Designing a minibinder against receptor-type tyrosine-protein phosphatase eta

A phenylalanine lies in one of this target's β-strands, and three isoleucines from the starting binder gather around it. The target is receptor-type tyrosine-protein phosphatase eta from rays (Batoidea), possibly a single domain of it, and the binder is a 71-residue miniprotein. All structures and effects described here are computed, not measured by experiment.

Target sequence: MITGNEFVTVAQLNPGTVYTFSVFTLAADNTSADPVYVSSTTVPSKPGAITVMALSNVSISLSLGRPVDMGVTQYNFSIIYGSASSSDVSFNEITNSTKIQDLQSGTNYTISVTTVVQDGVKSEAVVLNQFTSKCEAFSRVCNGADHRPEARKKESRSSFRSLDLGDRVCFDCDLQKD

Starting binder: DEEVVIPFPLLDEERRKKIASLQIEIREPGDGKILNEVALSFPDDAKPLIRLTIEKDENGKITIRAEFISD

Predicted starting complex, target first:
């Protein structure tokens, strides 16, 4: 097929796949020069759904959805996370799940996940924002002393912190025991 | 975008003047069957180098632009 355009678009290629281009000139009598070869890798599919599977005040566990139409192409995920008050951290994940640890409590993290194929070509990112839970046990008063809930997000706010009497250890929140 | 500058085969000047088109074949991985074959117009004063610009998107599309340039 001959076009008058200075460019060509080819669609319906497999994602994350290496294709080879043969480029050569053709004379009006259909004789051709020797080809020059160029290879290029298509963009891999972006990750599937990224789901929060578990959450604590210091961690976020994610399920990483499989990118569509990758067939047998090998890939991993590149994950970047950070908050307004911290530098971004980057790592790769080869499985379909991951746990981000050592986070600040009550903090909004932006998490960006891309699919990466072996020659380093990356997909478009899937981005989510996720708060870690707050420890509500600051100053809370825990009547019935022996019921010490996990230090997890508990909205009912935050510890009757103030009306506290006596220290109460709540998990790994700022609660102290003297 | 990727850019690749391809020196064309060292053709003598008489052959360059007879060129009618630039052919691009795109081949599958593995057995090399041609997926697509495209001819681009060749200007009367074509030059010996070709700059290919390769744009790729997440939908399995590749756009190739060819620009003829001097040494």

That phenylalanine is target Phe21, and its partners are binder Ile26, Ile62 and Ile64. Backbone hydrogen bonds pair the binder's second strand with target Thr20 to Leu26, and its fifth strand with target Glu6 to Val10. Each mutant is made from the template, meaning the best design so far.

The first mutant is I6A/A39I. Binder Ile6, in the first strand, rests against target Val23, Val36 and Val38, while binder Ala39, in the third, makes backbone hydrogen bonds to target Met1 and Thr3 and touches Ile2. Modelled with the target, this mutant seems no different as a binder. Neither new residue holds a steady contact, but binder Phe8 gains target Val36 and binder Leu22 gains target Thr25, which may compensate. The starting design remains the template.

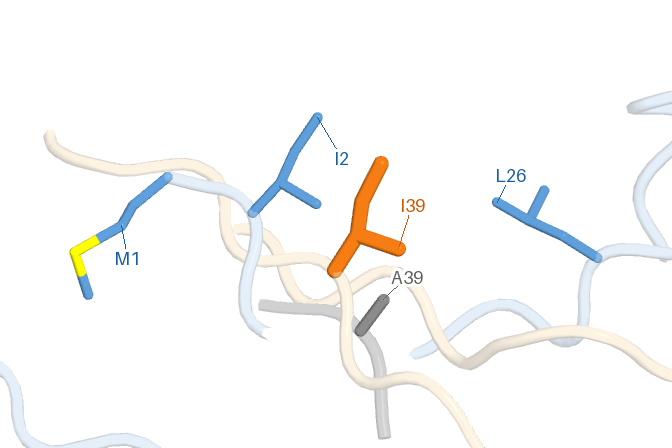
A39I near target Met1, Ile2 and Leu26, with the old side chain gray, the new one orange and target residues blue. Dashes in these pictures mark polar contacts in a single prediction; the text goes by what most predictions agree on, which may be fewer bonds.

A20K alters a second-strand alanine that pairs with the backbone of target Leu26 and touches Ala28. In the model, it appears to have no effect on binding. Lysine keeps the same contacts, so its extra length and charge seem to find no use.

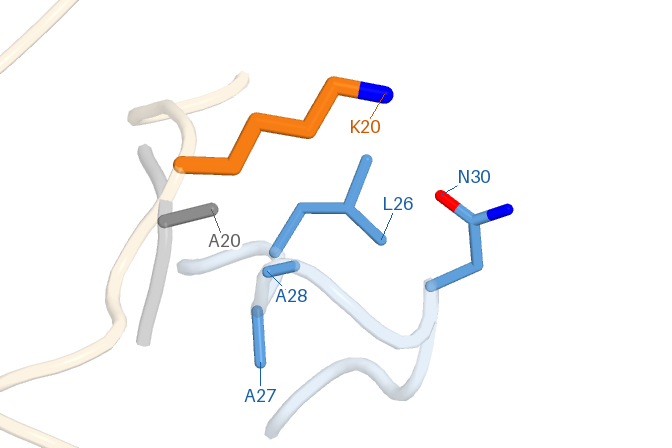
A20K beside target Leu26, Ala27, Ala28 and Asn30.

A20G removes the same alanine's methyl group, next to target Ala28. Relative to the template, predicted binding is about unchanged. Glycine loses that contact but still pairs with target Leu26, suggesting that the backbone matters more than the side chain here.

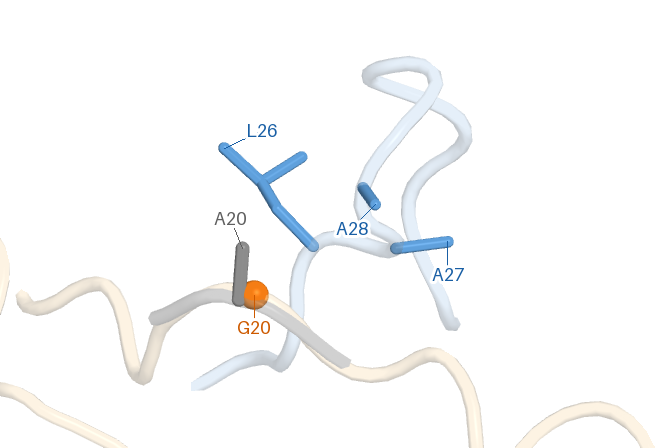
A20G beside target Leu26, Ala27 and Ala28.

E58L/A66E changes binder Glu58, in the fourth strand near the like charge of target Glu124, and binder Ala66, in the fifth strand and paired with target Glu6. This mutant is predicted to weaken binding greatly and is dropped. It cannot be placed reliably on the target, so its contacts are unknown. The new glutamate may repel target Glu6, but the two changes cannot be separated here.

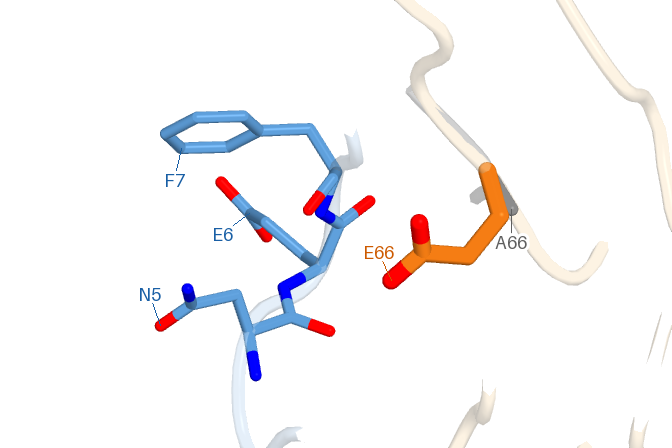
A66E, laid onto the template's pose, near target Asn5, Glu6 and Phe7.

Next comes I19T, at a binder loop residue that leans on target Thr25. The resulting binder is predicted to be about as tight as the template. Threonine keeps the contact, so a large hydrophobic side chain seems unnecessary.

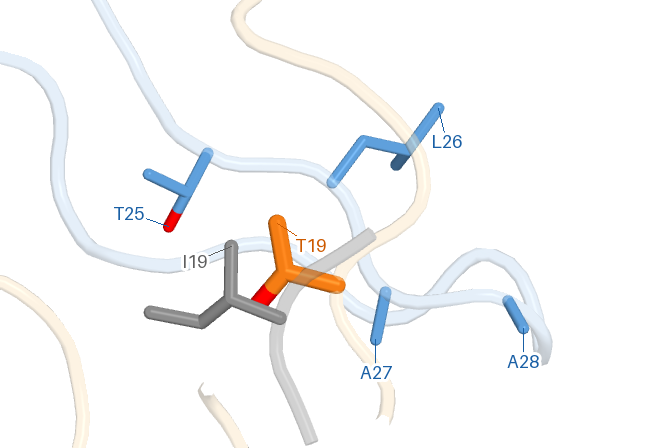
I19T near target Thr25, Leu26, Ala27 and Ala28.

L35F replaces a third-strand leucine lying against target Tyr19. Introduced into the binder, it leaves the computed affinity about the same. The ring meets target Gln12 and Leu13 instead, and binder Lys18 loses its backbone bond to target Ala28. The added bulk apparently trades contacts without a net gain.

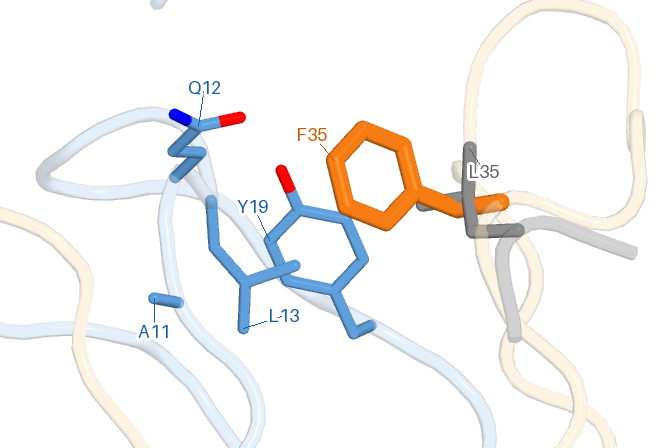
L35F among target Ala11, Gln12, Leu13 and Tyr19.

A66V puts a branched side chain where the binder's backbone pairs with target Glu6. The modelled mutant seems neither stronger nor weaker. The pairing survives, while binder Leu40 loses touch with target Phe7. Valine generally suits strands, but that brings no evident benefit here.

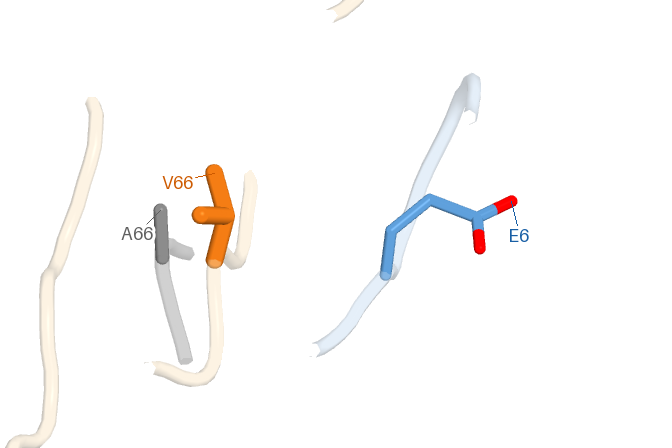
A66V beside target Glu6.

A39L enlarges the binder alanine that holds target Met1, Ile2 and Thr3. It appears to have no effect on predicted binding. Leucine only grazes target Met1 and Leu26, and the backbone bonds are gone, while binder Leu22 gains target Thr25. The grip on the target's N-terminus therefore looks dispensable.

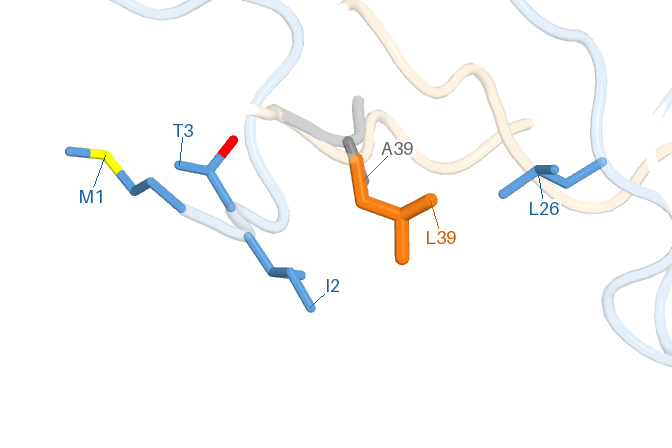
A39L near target Met1, Ile2, Thr3 and Leu26.

L11M changes a binder loop residue with no lasting hold on the target. Predicted binding stays level with the template's. Methionine finds no partner either, which probably explains the result, and binder Thr63 loses its contact with target Phe7 at no apparent cost.

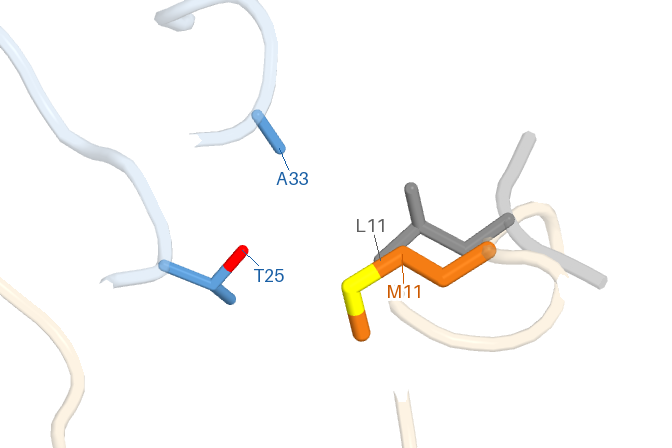
L11M with target Thr25 and Ala33.

E58R reverses the binder charge that sits near target Glu124. It is predicted to leave binding essentially unchanged. Arginine does form a salt bridge with that glutamate, but such bridges often earn little, since both charges must give up contact with water, and that may be so here. The starting design is still the template.

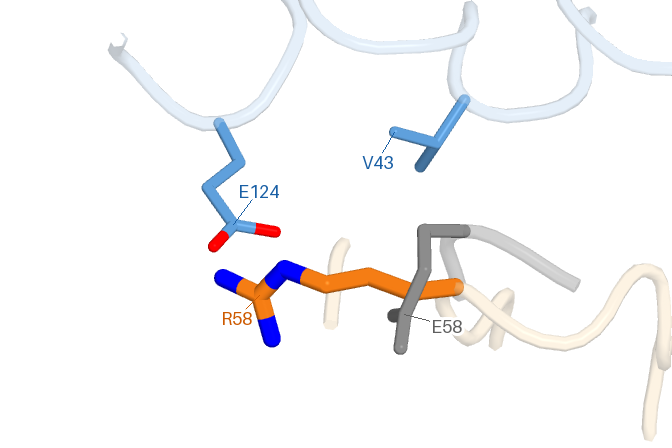
E58R near target Val43 and Glu124.

S41P replaces a third-strand serine that touches target Gly4 and hydrogen-bonds to its backbone. The result is predicted to be a tighter binder, and it becomes the template. Proline only brushes target Asn5, but binder Glu25 gains a hydrogen bond to target Ser22, and binder Arg27 settles against target Thr20. The local contacts do not explain the gain. Proline restricts the backbone, which may help seat the second strand.

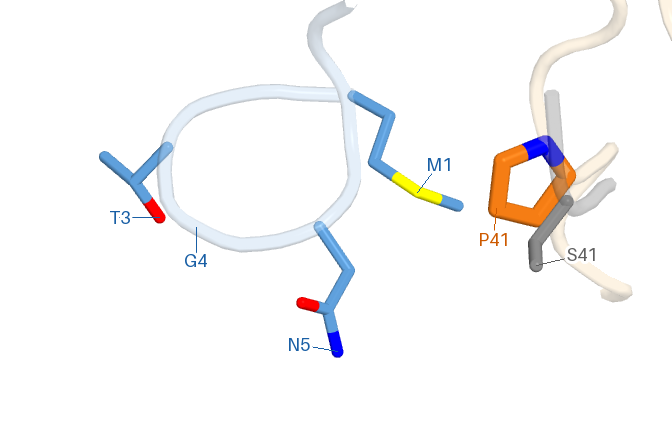
S41P near target Met1, Thr3, Gly4 and Asn5.

R27G strips the side chain from that second-strand arginine, which both pairs with and rests on target Thr20. The computed affinity is compromised, and the change is discarded. The backbone pairing remains, but the packing goes, as does the hydrogen bond that binder Glu25 had gained to target Ser22. Binder Pro29 shifts from target Thr17 and Tyr19 to Val18, and binder Asn36 meets target Val10. Flexible glycine probably loosens this end of the strand.

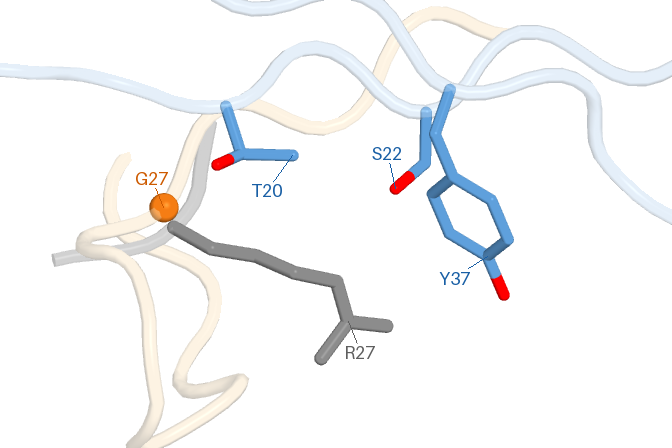
R27G near target Thr20, Ser22 and Tyr37.

I64L reshapes a fifth-strand residue that pairs with target Val8 and presses on Phe21. In the modelled complex, the mutant seems to bind as well as the template. Leucine keeps both interactions and adds packing against target Val8, so either aliphatic shape appears to fit.

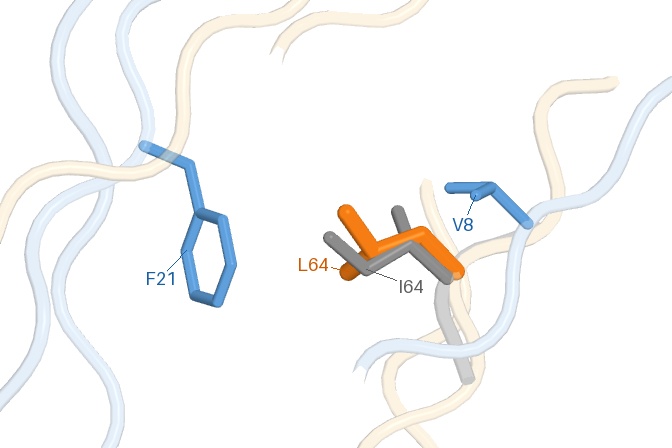
I64L beside target Val8 and Phe21.

A20K/A66R changes two binder alanines. Ala20 pairs with target Leu26 and touches target Ala28, while Ala66 makes only faint contact with target Glu6 in this template. The pair appears to improve predicted binding, and both changes are carried forward. Binder Lys20 adds packing on target Leu26, binder Arg66 restores the backbone bond to target Glu6, and binder Arg27 gains a hydrogen bond to target Ser22, though binder Leu40 leaves target Glu6. A20K alone was neutral, which hints that a positive charge near target Glu6 helps, but that test used another template and A66R is not isolated.

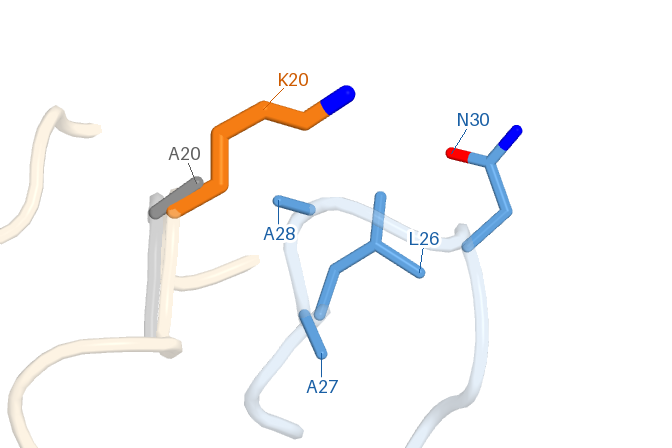
A20K, from the double mutant, beside target Leu26, Ala27, Ala28 and Asn30.

L22K/K61L swaps residue types between binder Leu22, in the second strand against target Val23, and binder Lys61, in the fifth against target Thr9 and Ala11. Predicted binding deteriorates sharply, so the template stands. No dependable complex emerges. Forcing a charge against hydrophobic target Val23 is a plausible cause, although K61L may contribute.

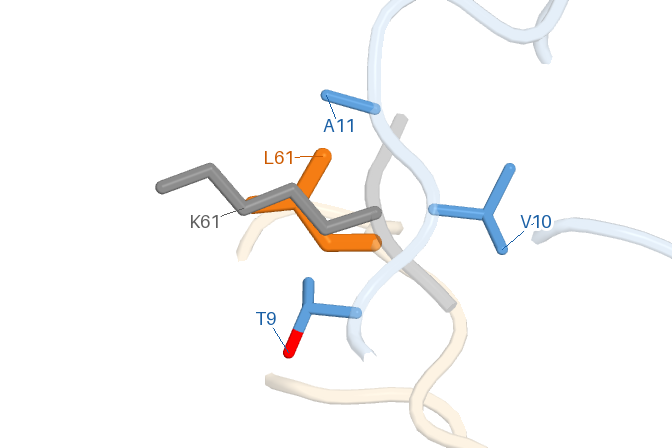
K61L near target Thr9, Val10 and Ala11.

I19Q/E58K changes the binder's loop isoleucine on target Thr25 and its glutamate near target Glu124. The mutant is predicted to leave binding about where it was. Binder Gln19 hydrogen-bonds to target Thr25, and binder Lys58 scarcely reaches target Val43 and Glu124. Binder Arg66 gains a salt bridge to target Glu6 while binder Arg27 loses its bond to target Ser22, so these polar exchanges may cancel.

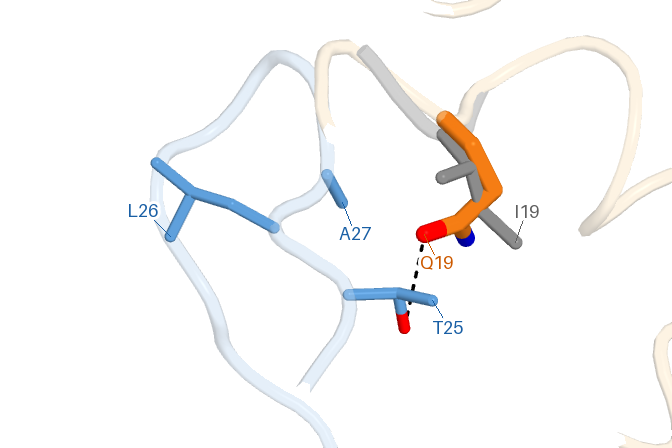
I19Q near target Thr25, Leu26 and Ala27.

L35V shortens the third-strand leucine on target Tyr19. The resulting binder is predicted to be tighter and takes over as the template. Valine keeps that contact, binder Asn36 and Ile62 gain packing on target Val10, and binder Arg66 forms a salt bridge with target Glu6. Binder Pro29 loses target Tyr19, and binder Ile62 loses target Thr42. A compact, strand-favoring residue may let its neighbors settle closer, a benefit phenylalanine would not offer.

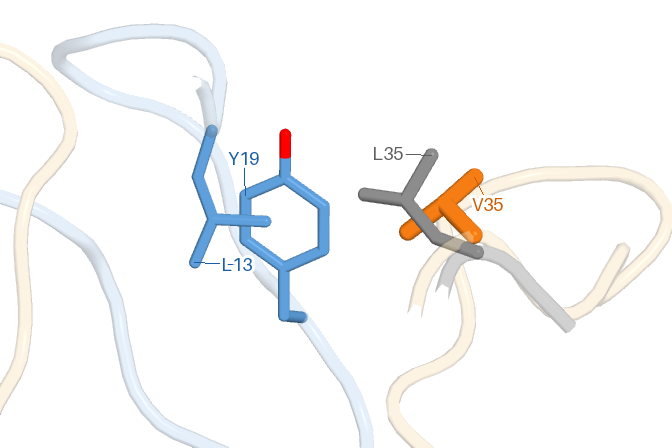
L35V beside target Leu13 and Tyr19.

E2D shortens a first-strand glutamate that touches target Ser40. The expected affinity is conserved, and the template is kept. Aspartate hydrogen-bonds to the same serine and binder Leu40 picks up target Val8, suggesting that either acid serves.

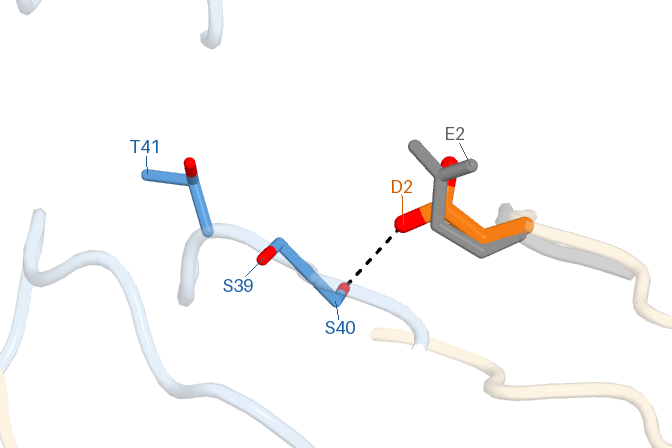
E2D near target Ser39, Ser40 and Thr41.

The best design overall is A20K/L35V/S41P/A66R, which has a confidently modelled interface and is predicted to bind far better than the starting binder.

Final binder: DEEVVIPFPLLDEERRKKIKSLQIEIREPGDGKIVNEVALPFPDDAKPLIRLTIEKDENGKITIRREFISD

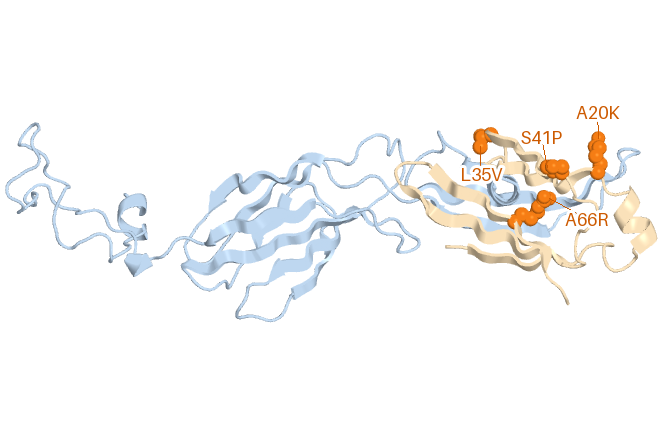
The final complex, with the target pale blue, the binder pale orange and the side chains changed by A20K/L35V/S41P/A66R as orange spheres.

The predictions favor a binder that pairs its second and fifth strands with the target's backbone and covers the nearby hydrophobic surface with aliphatic side chains. Binder Leu22, Ile24, Ile26, Ile62 and Ile64 together cover target Val10, Phe21 and Val23, and leucine also serves at binder position 64. Elsewhere on the binder, the models prefer valine at 35, proline at 41, arginine over glycine at 27, and arginine at 66, facing target Glu6, in combination with lysine at 20.

Binder positions 2, 11, 19 and 39 tolerate the substitutions tried, and a positive charge at 58 brings no predicted gain. The predictions argue against glycine at binder position 27 and, less certainly because the evidence comes from double mutants, against a charge at 22 or an acid at 66.